The target is bacterial thioredoxin.

Target sequence: MVKKIANNDMTEVLAEKVALVDFSATWCGPCQMLAPVVDALAEELEGQVAVYNVDVDANSDLAMQYRVMSVPSLLLFKDGQVAGQTVGYQSADEIKAFITNN

Starting minibinder sequence: DRELRRQVREAANNILRAAREAGDDEIYRYAKRVDWGTKRGIRRGIRELRRLAAKREPSDVAHEIHQQIHLIKLAHLGMN

All structures and binding outcomes here are predictions drawn from a modeled interface, not measurements.

## Mutant 1: position 57

Swapping the binder's glutamate 57 to arginine is expected to help. Glu57 sits in a loop and only grazes the target's Trp27, while Arg57 makes no lasting contact with the target. Elsewhere, the binder's His70 stops packing against target Met69. The swap reverses a charge, but the contacts do not explain the gain. This mutant becomes the parent sequence, the design on which further swaps are made and judged.

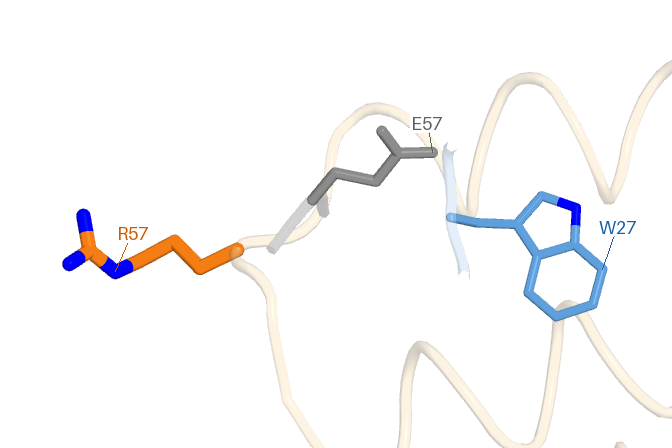
Glutamate 57 to arginine near target Trp27, with the old side chain in gray, the new one in orange and the target's residues in blue. Here and below, any dashes link polar atoms that lie close in one sampled model; the text follows the consensus of the predictions, so the two can differ.

## Mutant 2: positions 63 and 70

Changing histidine 63 to tryptophan and histidine 70 to phenylalanine gives a far poorer predicted binder. Both lie on the binder's helix 4, where His63 rests against target Trp27 and Cys28, and His70 touches target Val56 and hydrogen-bonds to the Val68 backbone. The mutant cannot be placed reliably on the target. Crowding at 63 or the loss of a polar ring at 70 could be responsible. Neither swap is kept.

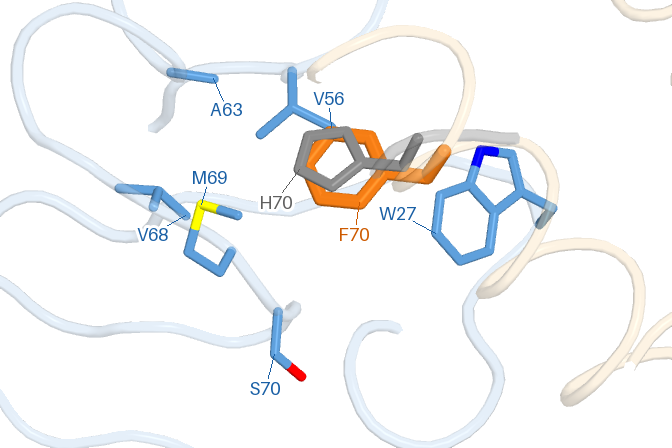
Histidine 70 to phenylalanine among target Trp27, Val56, Val68 and their neighbors.

## Mutant 3: position 77

The swap of leucine 77 to histidine ranks lower than the parent sequence. On helix 4, Leu77 lies against the target's Ser60 and Met64. Histidine keeps Met64 and trades Ser60 for packing and a hydrogen bond with target Asp61. The binder's Lys73 switches from packing to hydrogen bonding at target Ser60, and its Gln67 leaves target Trp27. The new polar contacts apparently do not repay the lost packing, so leucine stays.

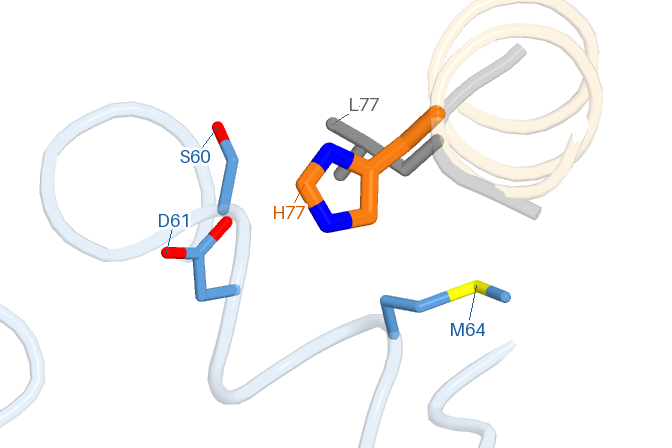
Leucine 77 to histidine beside target Ser60, Asp61 and Met64.

## Mutant 4: positions 66 and 70

Together, histidine 66 to methionine and histidine 70 to tryptophan leave the ranking about level. Met66 packs against target Trp27 as histidine does. Trp70 preserves the contacts of His70, and its larger ring also reaches target Trp27 and Ala63.

Nearby, the binder's His63 moves from target Trp27 to Pro30, its Gln67 shifts a hydrogen bond from the target's Met69 backbone to Ser70, and its Lys73 leaves target Ser60 for a salt bridge with Asp57. The rearrangement brings no net gain, and the parent sequence stands.

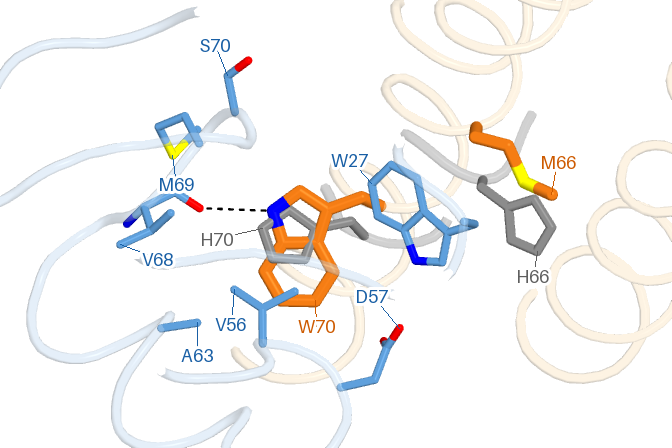
Histidine 66 to methionine and histidine 70 to tryptophan, with target residues including Trp27, Val56 and Ala63.

## Mutant 5: position 74

Changing leucine 74 to glutamine is expected to hurt badly. Leu74 projects from helix 4 into a hydrophobic patch formed by the target's Ala63, Met64 and Met69. With glutamine, no dependable complex emerges, plausibly because an amide gives up water there without finding hydrogen-bond partners. Leucine is retained.

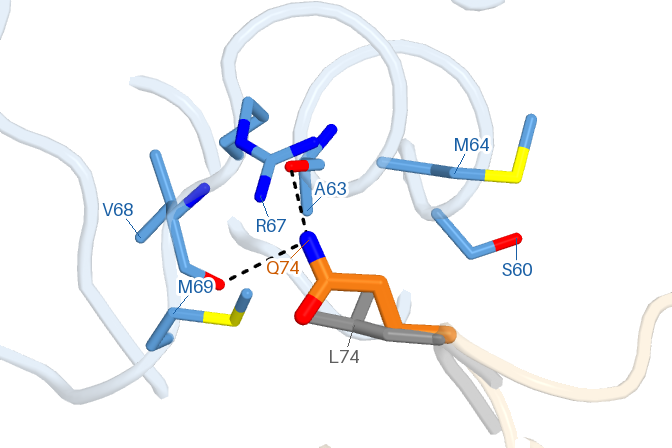
Leucine 74 to glutamine facing target Ala63, Met64, Met69 and nearby residues.

## Mutant 6: positions 50 and 67

A mutant combining arginine 50 to lysine with glutamine 67 to methionine ranks about the same as the parent sequence. On helix 3, lysine keeps the positive charge and the salt bridge to target Asp57. On helix 4, methionine still touches target Trp27 and Ser70 but lacks glutamine's hydrogen bond to the Met69 backbone. Preserving charge and packing seems sufficient here, though neither swap is carried forward.

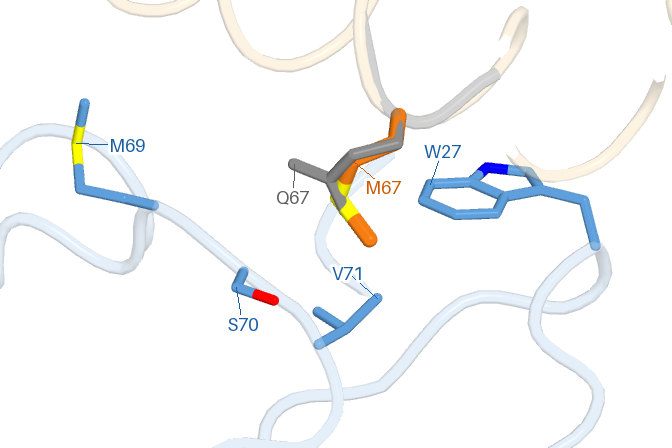
Glutamine 67 to methionine with target Trp27, Met69, Ser70 and Val71.

## Mutant 7: positions 5 and 70

Pairing arginine 5 to tyrosine with histidine 70 to tryptophan yields a better predicted binder. Position 5, on helix 1, has no persistent target contact before or after. Trp70 again adds target Trp27 and Ala63 while keeping Val56 and the hydrogen bond to the Val68 backbone. The binder's His63 gains target Pro30, its Lys73 trades target Ser60 for a salt bridge with Asp57, and its Leu74 loses target Ala63.

Broader packing by tryptophan is a tempting explanation, but the same swap gives no net gain alongside Met66, and it is never tested alone. Both swaps enter the parent sequence.

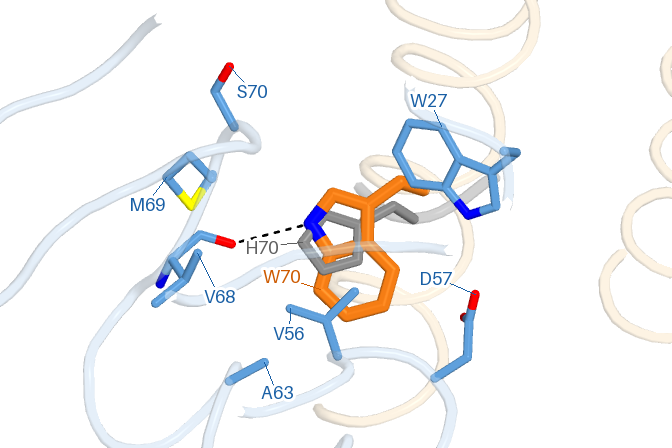
Histidine 70 to tryptophan amid target residues including Trp27, Val56, Ala63 and Val68.

## Mutant 8: position 66

Swapping histidine 66 to arginine ranks far worse and is discarded. The binder's His66 leans against target Trp27, whereas the mutant has no trustworthy bound arrangement. Since methionine is tolerated in mutant 4, a ring is probably not essential. Arginine's length and permanent charge are likelier problems.

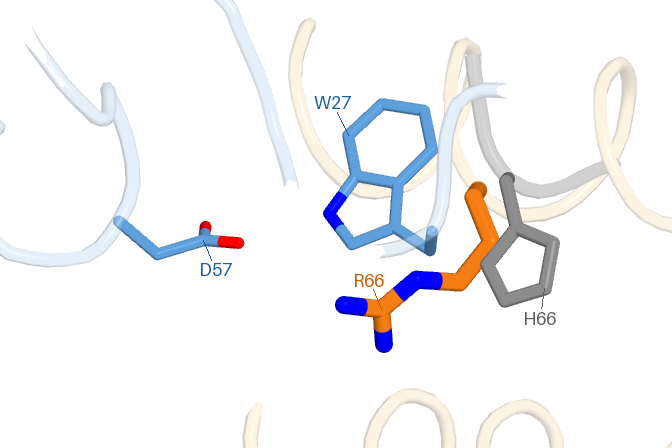
Histidine 66 to arginine near target Trp27 and Asp57.

## Mutant 9: position 50

The change of arginine 50 to asparagine makes a much poorer predicted binder. Arg50 reaches from helix 3 to form a salt bridge with target Asp57, and with asparagine the binder's placement becomes uncertain. Lysine preserves that bridge in mutant 6, suggesting a need for reach and positive charge, both of which asparagine lacks. Arginine remains.

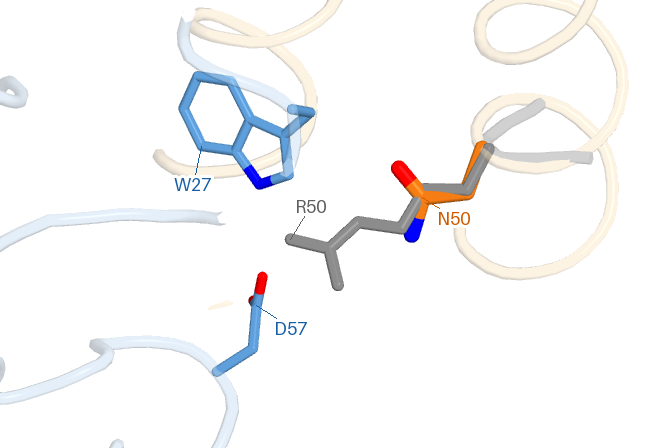
Arginine 50 to asparagine with target Asp57 and Trp27.

## Mutant 10: position 71

Changing leucine 71 to phenylalanine ranks far below the parent sequence. Leu71, on helix 4, nestles against target Met69, but the mutant yields no convincing complex. Both side chains are hydrophobic, so the difficulty is probably shape: a broad, rigid ring may not fit where leucine does. The swap is dropped.

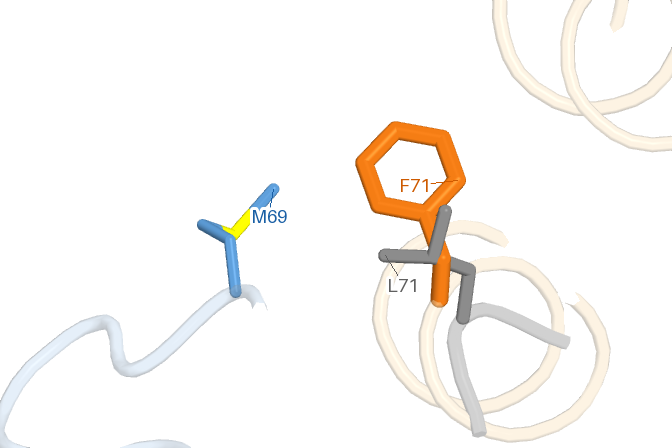
Leucine 71 to phenylalanine beside target Met69.

## Mutant 11: position 74

The swap of leucine 74 to valine is expected to hurt severely. In the current parent sequence, Leu74 contacts the target's Met64 and Met69, while the valine mutant finds no reliable position. Valine is shorter and branches close to the backbone, so it may fall short of the methionines and also favor the helix less. The parent sequence keeps leucine.

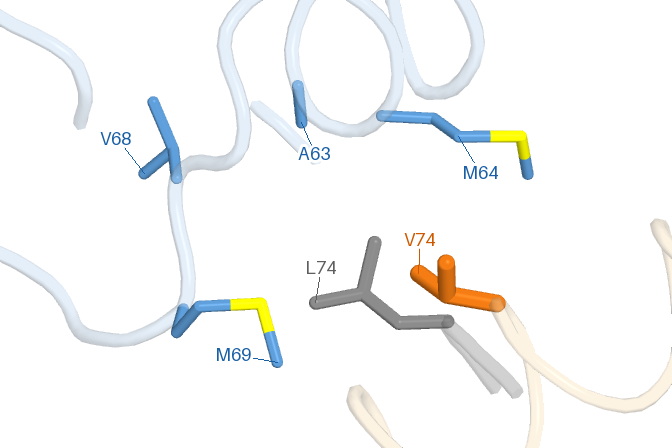
Leucine 74 to valine with target Ala63, Met64, Val68 and Met69.

## Mutant 12: positions 50 and 71

Combining arginine 50 to lysine with leucine 71 to isoleucine ranks much worse, and neither swap is kept. The modeled complex is too uncertain to show whether the bridge to target Asp57 or the packing against target Met69 survives. Lysine's earlier tolerance casts suspicion on isoleucine, which branches differently from leucine, but this pair does not isolate the cause.

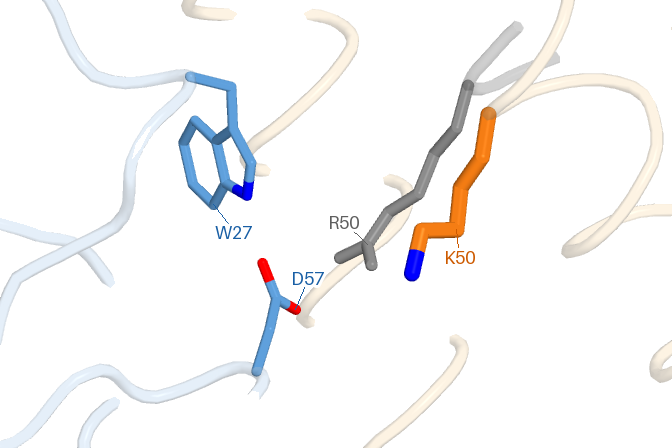
Arginine 50 to lysine near target Asp57 and Trp27.

## Mutant 13: positions 71 and 73

With leucine 71 to arginine and lysine 73 to histidine, the design is a far poorer predicted binder. Arg71 replaces packing against target Met69 with hydrogen bonds to that residue's backbone and to target Ser70. His73 merely brushes target Asp57, losing the salt bridge, while the binder's Gln67 gains a hydrogen bond to the target's Val71 backbone. As in mutant 3, new hydrogen bonds seem not to cover the losses. Both swaps are set aside.

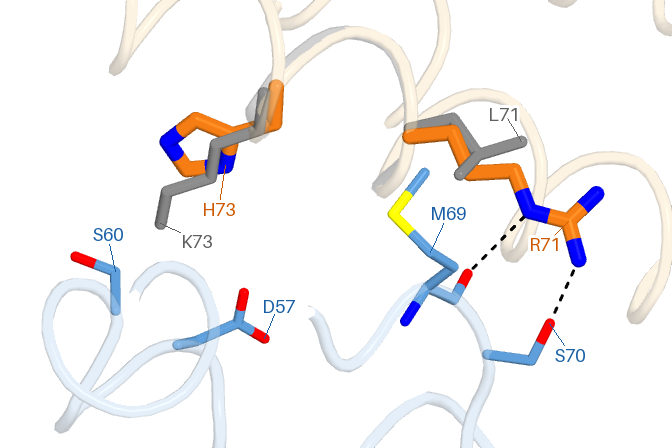
Leucine 71 to arginine and lysine 73 to histidine with target Asp57, Ser60, Met69 and Ser70.

## Mutant 14: position 76

Swapping histidine 76 to tyrosine ranks higher. Although this position lies on helix 4, neither side chain holds a contact with the target. The interface offers no explanation, and any effect through the binder's own fold is conjecture. Tyr76 joins the parent sequence.

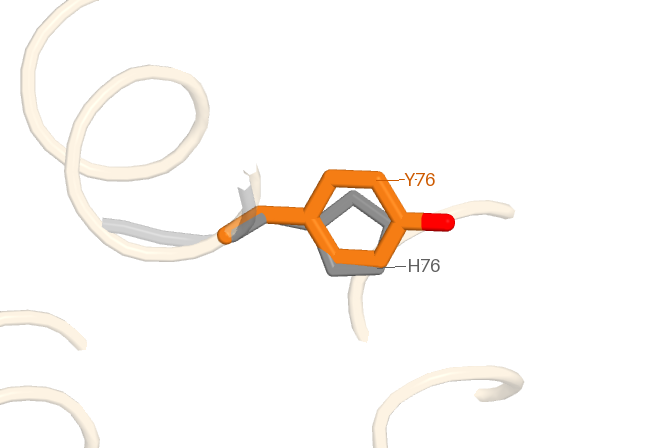
Histidine 76 to tyrosine, with no target residue close enough to draw.

## Mutant 15: position 74

The swap of leucine 74 to tryptophan ranks far lower and is rejected. Leucine's fit against target Met64 and Met69 gives way to a complex that cannot be modeled with confidence, perhaps because the indole ring is too bulky. Taken with glutamine and valine, this suggests that the patch selects for size and shape as well as hydrophobicity.

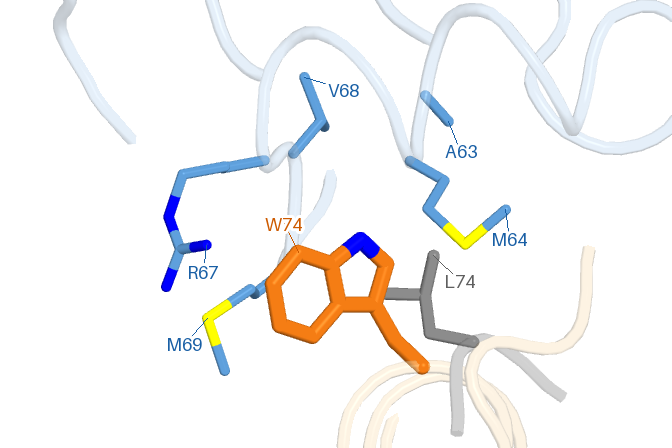
Leucine 74 to tryptophan among target residues including Ala63, Met64 and Met69.

## Mutant 16: position 66

Changing histidine 66 to arginine, now with Tyr76 present, is again expected to hurt greatly. The parent sequence still sets His66 against target Trp27, and the mutant again lacks a credible placement. The repetition suggests a local mismatch that Tyr76 cannot offset, and histidine stays.

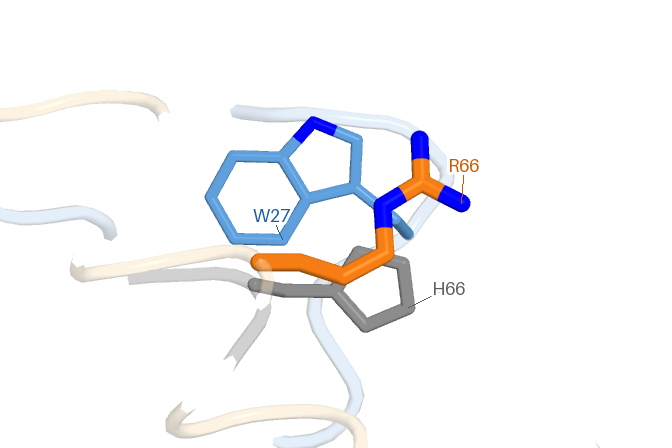
Histidine 66 to arginine beside target Trp27.

## Mutant 17: position 63

Swapping histidine 63 to asparagine produces a better predicted binder. His63 touches the target's Cys28 and Pro30, whereas the smaller Asn63 touches only Pro30. The binder's Gln67 also gains a hydrogen bond to the target's Val71 backbone. A compact side chain may let helix 4 settle more favorably, although mutant 13 shows that this bond alone guarantees nothing. The swap is kept.

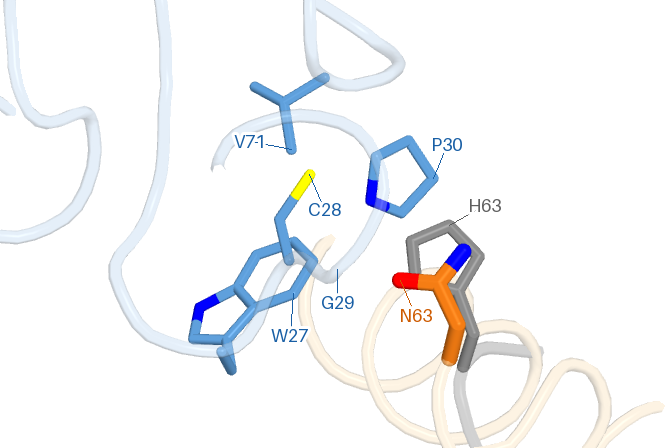
Histidine 63 to asparagine with target Trp27, Cys28, Gly29, Pro30 and Val71.

## The resulting design

Mutant 17 is the best design overall. It carries Tyr5, Arg57, Asn63, Trp70 and Tyr76, ranks far above the starting sequence, and has a confidently predicted interface.

Final sequence: DRELYRQVREAANNILRAAREAGDDEIYRYAKRVDWGTKRGIRRGIRELRRLAAKRRPSDVANEIHQQIWLIKLAYLGMN

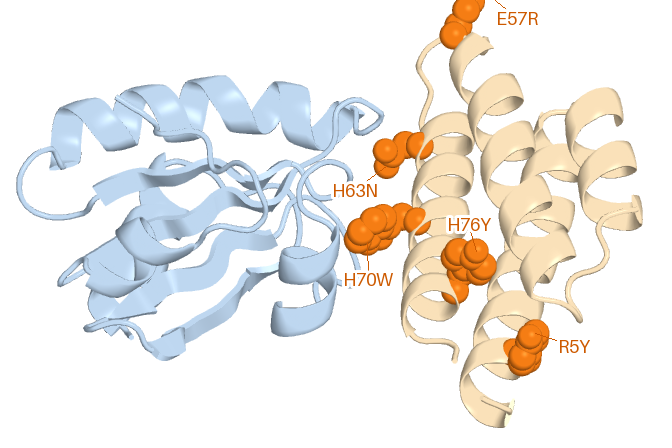
The whole final complex, with the target in pale blue, the binder in pale orange and side chains that differ from the start as orange spheres.

## What thioredoxin wants from a binder

The predictions favor a helix with closely fitted leucines: Leu71 against target Met69, Leu74 against target Met64 and Met69, and Leu77 against target Met64. The binder's His66, Gln67 and Trp70 gather around target Trp27. Trp70 also covers target Val56 and Ala63, while Gln67 and Trp70 hydrogen-bond to the target's backbone. A small polar residue suits binder position 63, beside target Pro30, and long, positive side chains at binder positions 50 and 73 pair with target Asp57. The binder's Arg57 and Tyr76 are favored too, for reasons the contacts do not reveal.

The predictions disfavor polar, shorter or bulkier replacements for the interface leucines, arginine at position 66, and a short neutral residue at position 50. Above all, they favor keeping well-fitted packing and salt bridges over trading them for extra hydrogen bonds.